# Shaping a nanobody against a Lon proteolytic domain

The target is a Lon proteolytic domain-containing protein from Chlorellaceae: MPAGGVPKDGPSAGVTLAVALVSLFTGRCVRADTALTGELTLRGLVLPVGGVKEKVLAAKAAGMRQVILPSRNLKDVEMELTEEEKMGIILTPAERLDQVLRAAFDPPIGLIPAEVGYPVARL

The starting nanobody, numbered sequentially rather than by an antibody scheme, is: QVQLQESGGGLVQAGGSLRLSCAASGRTFSNYSMGWFRQAPGKEREFVAAISWSGGYTYDADSVKGRFAISRDNAKNTVYLQMNSLKPEDTAVYYCAAARWNILGLNESFYKYWGQGTQVTVSS

The predicted pose of the binder on its target:
Amino acid sequence: MPAGGVPKDGPSAGVTLAVALVSLFTGRCVRADTALTGELTLRGLVLPVGGVKEKVLAAKAAGMRQVILPSRNLKDVEMELTEEEKMGIILTPAERLDQVLRAAFDPPIGLIPAEVGYPVARL
Amino acid sequence: QVQLQESGGGLVQAGGSLRLSCAASGRTFSNYSMGWFRQAPGKEREFVAAISWSGGYTYDADSVKGRFAISRDNAKNTVYLQMNSLKPEDTAVYYCAAARWNILGLNESFYKYWGQGTQVTVSS
């Protein structure tokens, strides 16, 4: 699995773990400049998480160029960060796992819906 | 503030190609992520493609993947949508949109500024 792991106090293991499994099974690396956060439902929907300001600022400090985050967390970013704090990072909102995968890999990885099963963490 | 003007729409035969342009006026064009949306008669407006402020990240809707390509030229304040292998189902009014600061989103609610639209008609 890629280094950088799940945050100590974060619930974001769902998205990060799902992406790590796809990376393992495809043999492709996640974009090195991309941080991820979010939880997943069994249907592959991306749920909001707490601490999104802290996660965005940490990604910027680590030199990341993109953060993939739950769409429902964008309100928190708009409310909690200044314009200067938002500059220099791409915020990529996602509602579904396939959108996360499209953003996390270059070239993008697409999933075939439903008929290949759900991309859930089963470990 | 940014003002957007689409151009390049028209009538084209199925299988053909068309290039849409979106000219932006404003001092801060390079600070906007840009998107293309389309609306066919009787349907809701749908996402087509998006591009980050630097051009380094793009998304395409599954319905146009491999056929359409979004690009931008920040020196000319212009965003493009290259449309290849056009199908009658691509017939719609195409809108250019800009997000405030660098949100690269697939939902129209993330886009604050919108153009007037340009009609694309693909004949069978």

All structures and outcomes here are computed predictions, and none has been confirmed by experiment.

## The middle of CDR3

The starting design is the first template, meaning the best design so far, and it has no reliable placement on the target. How does a variant with N102I, in its CDR3 loop, bind by comparison? It is predicted to bind more weakly. Replacing the polar amide with a branched hydrocarbon leaves the placement uncertain, so no contact can explain the result.

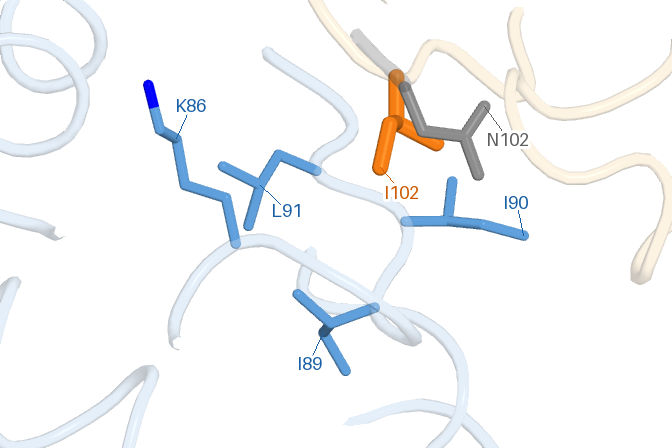
N102I near target Lys86, Ile90 and Leu91, with the old side chain gray, the new one orange and target residues blue. Only one of the repeated predictions is pictured each time, with dashes for its possible hydrogen bonds; the description keeps to bonds found in a majority of the models.

The binder's neighboring Ile103 likewise has no contacts that can be trusted. How does I103Q affect the design? It probably underperforms the template. The model still cannot place the binder, though one possibility is that this position prefers a hydrophobic side chain to glutamine's amide.

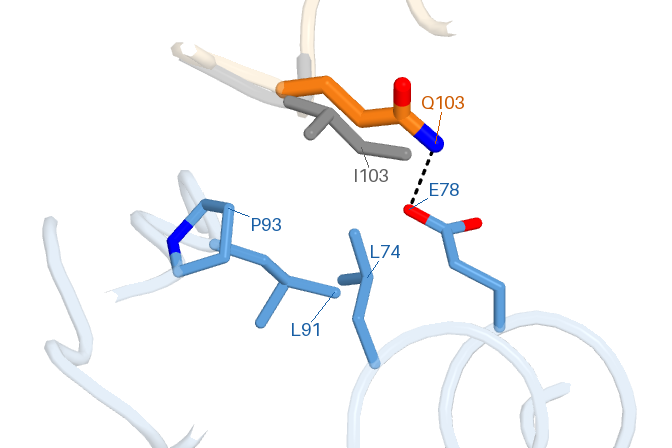
I103Q with target Leu74, Glu78, Leu91 and Pro93.

What happens to the favorability of binding if that same isoleucine takes a positive charge, through I103R? In the prediction it goes down, and the binding mode stays unresolved. Both polar replacements fare worse than isoleucine, which fits a hydrophobic preference without proving it.

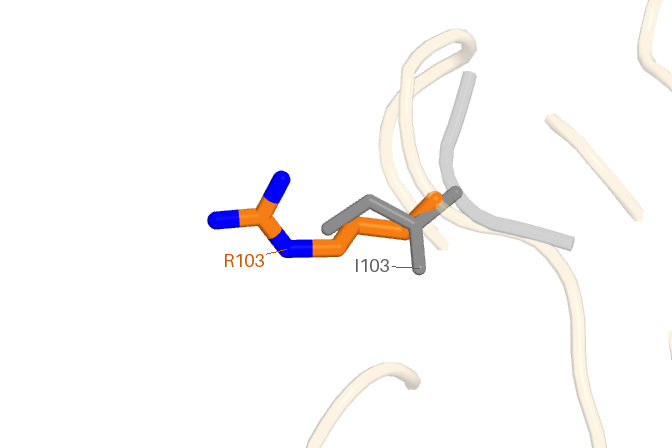
I103R, with the old binder laid onto the new pose and no target residue close enough to draw.

The binder's Leu106 also lacks a defined partner. What does L106F do to affinity? Predicted affinity increases, and this variant becomes the template. The binder now has a credible placement, with Phe106 against Gln99 and Arg102 on a target helix. A flat aromatic ring probably covers the hydrocarbon stretches of those long side chains better than leucine can.

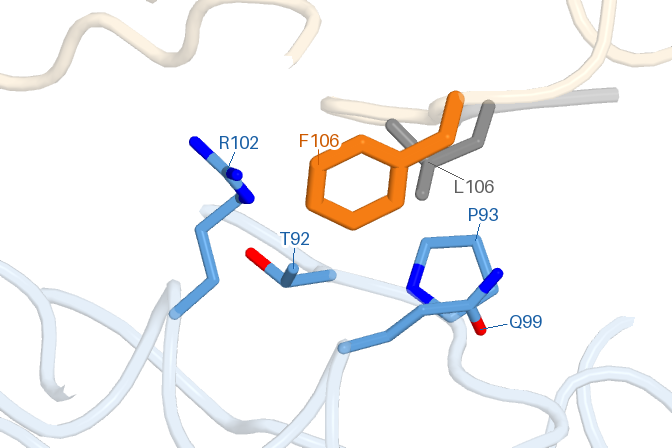
L106F with target Thr92, Pro93, Gln99 and Arg102.

In this template, the binder's Leu104 rests on target Ile90 and forms a backbone-to-backbone hydrogen bond with Leu91, in a target strand. Does binding drop with L104A? Yes, predicted binding drops sharply, and the placement becomes uncertain again. Alanine has the same backbone groups, so the likely cause is the missing side-chain bulk, which may help seat the loop along the strand.

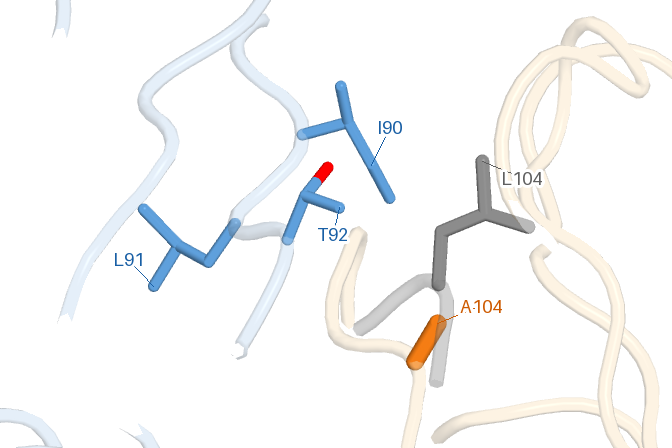
L104A with target Ile90, Leu91 and Thr92.

## CDR2 and the flanks of CDR3

Tyr57, in the binder's CDR2, lies against target Arg31, Arg65, Gln66 and Ile90 and hydrogen bonds to Asp33. Is the Y57L variant a better binder? No, it is predicted to be about equal, and the template keeps tyrosine. Leucine retains only Gln66 and Ile90. Elsewhere, binder Arg100 gains a salt bridge to target Glu83, and Phe106 reaches target Thr92. These gains may offset the losses, or the tyrosine's hydrogen bond may add little.

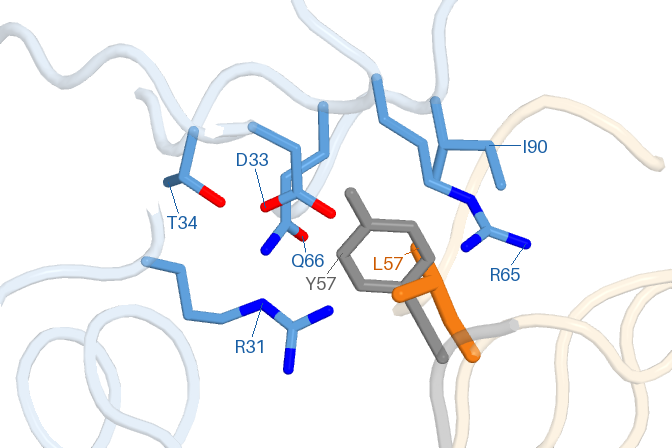
Y57L with target Arg31, Asp33, Arg65, Gln66 and Ile90.

Late in CDR3, Asn107 only grazes target Glu95, and Ser109 has no consistent partner. How does N107E/S109R bind compared with the template? It is predicted to bind more tightly, and both mutations are carried forward. Arg109 forms a salt bridge with target Glu95, while Glu107 hydrogen bonds to target Gln99 despite sitting near Glu95's like charge. Phe106 adds target Thr92 and Ala103, although framework Asp62 loses its salt bridge to target Arg102. The new charge pair is a plausible contributor, but neither mutation can be credited alone.

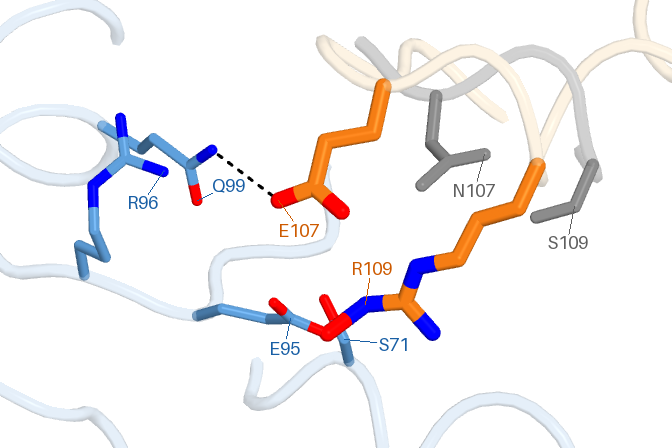
N107E/S109R with target Ser71, Glu95, Arg96 and Gln99.

The binder's Tyr57 now touches target Arg31, Asp33, Arg65, Gln66 and Ile90, still hydrogen bonding to Asp33. How does the larger ring of Y57W affect the design? It probably underperforms the template. Tryptophan keeps Arg31, Asp33 and Gln66 but gives up Arg65, Ile90 and the hydrogen bond. Leucine also lacked that bond and Arg65, without a net penalty, so losing Ile90 or fitting the bulky ring may be the greater problem.

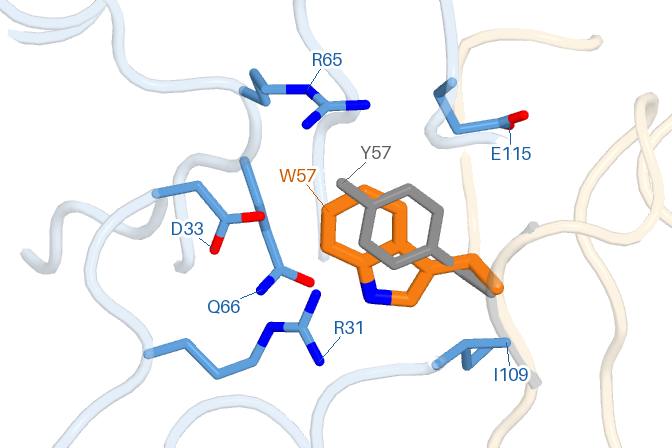
Y57W, with the old binder laid onto the new pose, beside target Arg31, Asp33, Arg65 and Gln66.

Early in CDR3, Arg100 forms salt bridges with Glu78 and Glu83 in the target's helices, close to the positive Lys86. How does R100Y change the favorability of binding? The computed favorability goes down. Tyrosine finds no lasting contact, while binder Tyr57 loses its packing against target Asp33 and Phe106 leaves target Ala103. Attraction to the glutamates apparently outweighs any repulsion from the lysine.

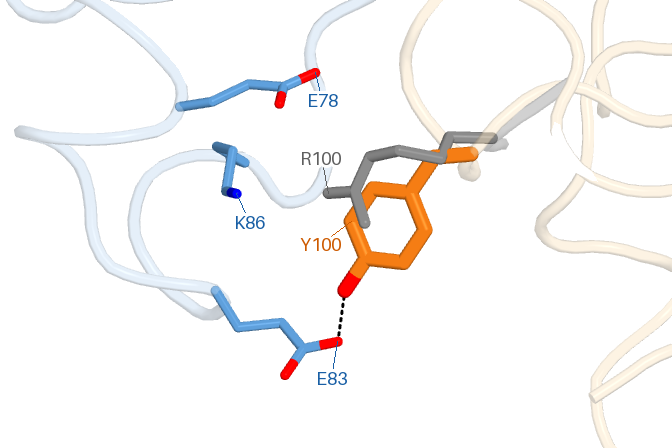
R100Y with target Glu78, Glu83 and Lys86.

## Along the target strand from Ile90 to Pro93

The binder's Gly105 just brushes target Pro93. What is the effect of G105P on affinity? Modelled affinity increases, making this the new template. Proline is no more engaged with Pro93, but its surroundings change. Binder Asp62 regains its salt bridge to target Arg102, and Glu107 trades its hydrogen bond to target Gln99 for one to Ser71 and settles against Glu95. Leu104 no longer rests on target Ile90. Because proline restricts a backbone that glycine leaves flexible, it may hold CDR3 in a shape suited to binding.

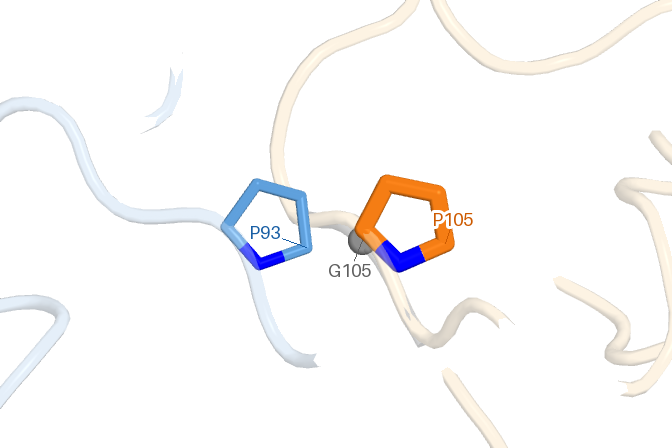
G105P beside target Pro93.

The binder's Asn102 hydrogen bonds to target Glu78, lies against Lys86 and pairs its backbone with that of Leu91. Does binding drop with N102T? Yes, it is predicted to drop steeply. Only the backbone bond survives at this position, and binder Ile103 loses target Glu78 and Pro93. Threonine is polar too, but its short, branched side chain probably cannot reproduce the reach and geometry of the amide.

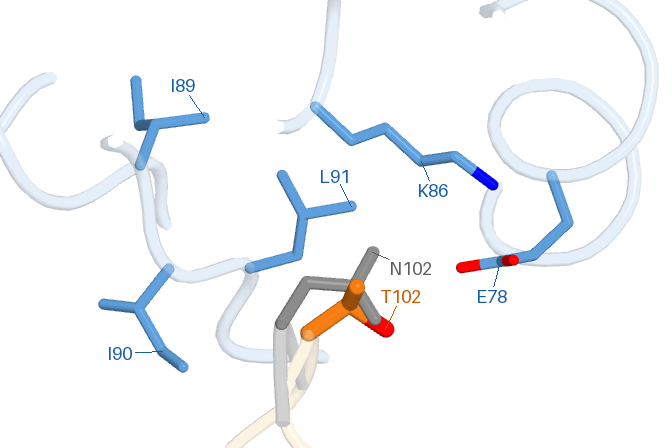
N102T with target Glu78, Lys86, Ile90 and Leu91.

Binder Tyr57 currently covers target Arg31, Asp33, Gln66 and Ile90, with its hydrogen bond to Asp33, and Leu104 bonds through its backbone to target Leu91. Is Y57E/L104M an improvement? No, it is predicted to bind far worse, with no dependable placement. Glutamate could be repelled by Asp33, and flexible methionine might support the loop less well than leucine, but this variant cannot separate the two effects.

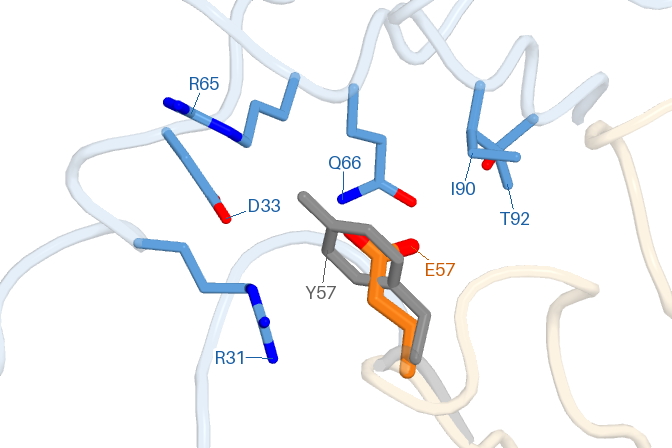
Y57E, with the variant laid onto the earlier design's pose, near target Arg31, Asp33, Gln66 and Ile90.

The binder's Phe106 sits among target Thr92, Gln99, Arg102 and Ala103. How does F106Y, which adds only a hydroxyl, compare with the template? It is predicted to bind much more weakly, and the model can no longer settle on a pose. The site may be too snug for the extra group, or may bury it without a hydrogen-bonding partner.

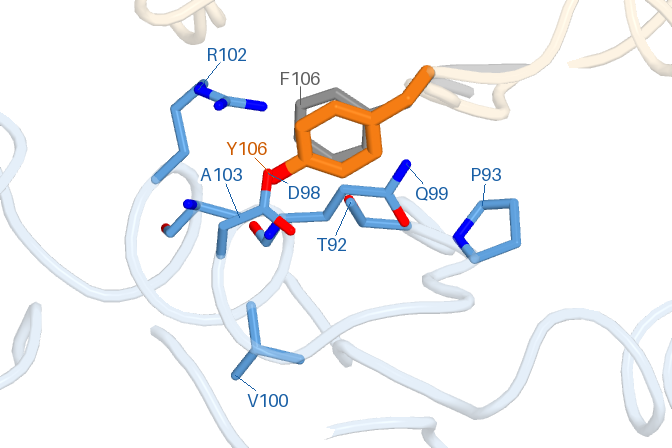
F106Y, with the variant laid onto the earlier design's pose, among target Thr92, Gln99, Arg102 and Ala103.

## Facing the target's helices

Binder Arg100 still bridges target Glu78 and Glu83, and Phe106 still occupies its site beside target Thr92 and Ala103. How does R100G/F106W affect the design? It probably underperforms the template by a wide margin. The binder shifts, with Gly100 making no stable contact and Trp106 keeping only target Gln99. Binder Tyr59 and Glu107 lose their hydrogen bonds to target Gln66 and Ser71, and Ile103 leaves Glu78. New contacts from binder Ser52 to target Ile90 and from Ile103 to Leu91 do not compensate. The lost charge, the oversized ring or both could be responsible.

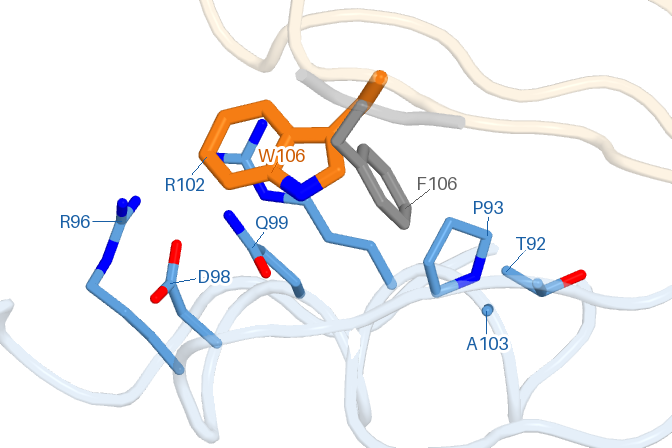
F106W with target Thr92, Gln99, Arg102 and Ala103.

The binder's Glu107 hydrogen bonds to target Ser71 while lying against the similarly charged Glu95. How does E107V affect the favorability of binding? The predicted favorability falls a long way. Valine still touches Glu95 and removes the like charge, but it cannot bond to Ser71. That bond, or glutamate's influence on the loop's shape, seems to be worth more than the repulsion costs.

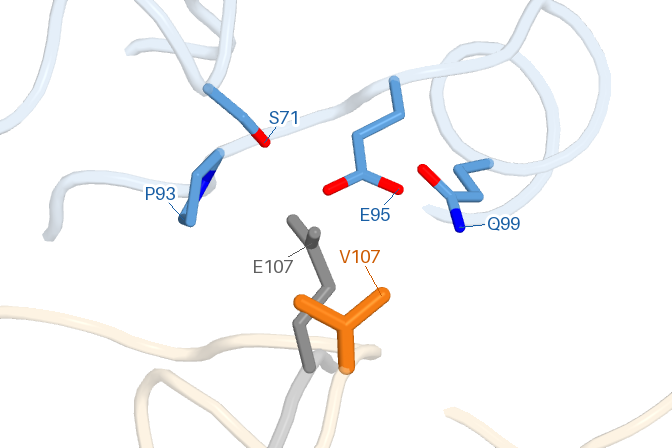
E107V with target Ser71, Pro93, Glu95 and Gln99.

Tyr59, in CDR2, hydrogen bonds to target Gln66 and shares target Thr92 and Ala103 with binder Phe106, which also meets Gln99 and Arg102. What does Y59S/F106L do to affinity? Predicted affinity decreases greatly. Ser59 merely skims target Arg102 and Asp106, and Leu106 keeps only Thr92 and Gln99. Binder Ser52 and Trp53 pick up hydrogen bonds to target Glu115, to little avail. Removing both rings probably leaves their shared patch poorly covered. The earlier gain from L106F suggests that the return to leucine contributes, while the cost of Y59S alone is unknown.

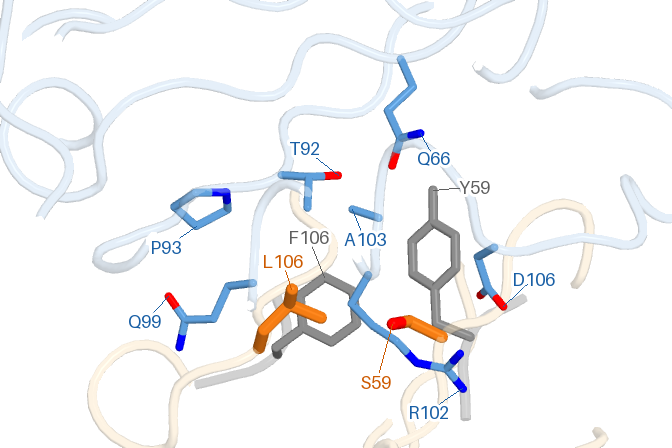
Y59S/F106L with target Gln66, Thr92, Gln99, Arg102, Ala103 and Asp106.

The binder's Asn102 lies between target Glu78 and Lys86, its backbone bonded to Leu91. Does binding drop if N102R introduces a positive charge here? Yes, the modelled drop is large. Arginine keeps the backbone bond but engages neither Glu78 nor Lys86. Binder Trp101 gains contacts with target Leu74, Glu78 and Leu91, while Arg100 loses its salt bridges. The long side chain probably rearranges this part of the loop. With isoleucine and threonine also faring worse, the position seems to need asparagine's compact amide.

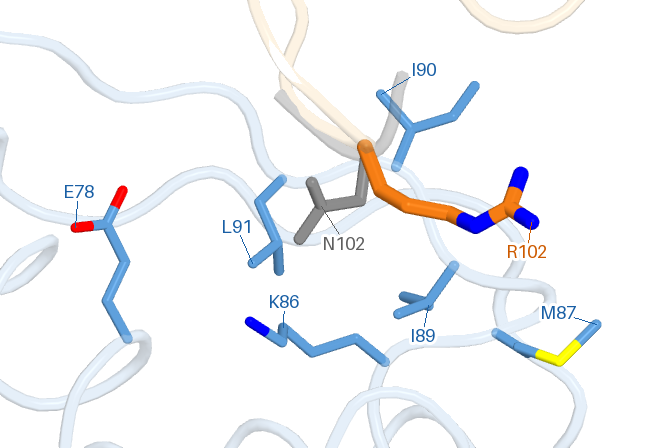
N102R with target Glu78, Lys86, Met87 and Leu91.

## What this target wants

The best design overall carries G105P/L106F/N107E/S109R. It is predicted to bind far better than the start, with a confidently modelled interface: QVQLQESGGGLVQAGGSLRLSCAASGRTFSNYSMGWFRQAPGKEREFVAAISWSGGYTYDADSVKGRFAISRDNAKNTVYLQMNSLKPEDTAVYYCAAARWNILPFEERFYKYWGQGTQVTVSS

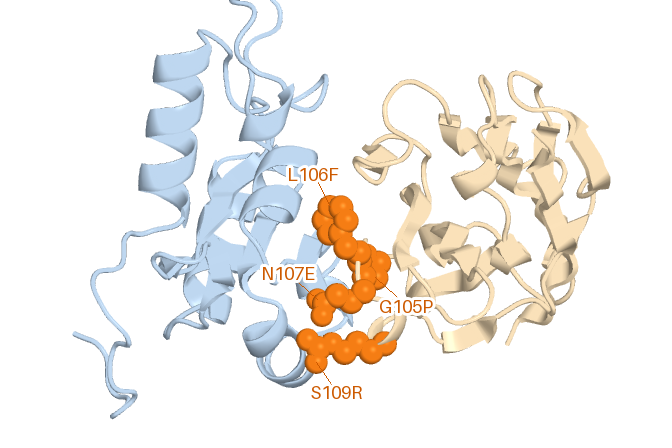
The final complex, with the target pale blue, the binder pale orange and side chains that differ from the start as orange spheres.

The predictions favor a CDR3 that runs along the target's strand, with binder Asn102 and Leu104 bonding to the backbone of Leu91. They prefer an amide at binder position 102, hydrophobic bulk at 104, proline at 105 and phenylalanine at 106. Binder Ile103 and Phe110 cover target Leu74 and Pro93, and Trp101 lies against target Lys86 and Met87, although positions 101 and 110 were never varied.

Around this core, the predictions favor complementary polar groups. Binder Arg100 meets target Glu78 and Glu83, Glu107 bonds to Ser71, and Arg109 pairs with Glu95. Framework Asp60 and Asp62 engage target Arg102. In CDR2, Tyr59 bonds to target Gln66, and position 57 suits a side chain that reaches target Ile90, whether tyrosine or, in an earlier template, leucine.

The predictions argue against replacing the binder's Asn102, making Ile103 polar, shrinking Leu104, enlarging Tyr57 or removing the charge of Arg100. They also disfavor trading Glu107 for a hydrophobic residue merely to relieve a like charge, and they leave little room at position 106, where even an added hydroxyl is costly.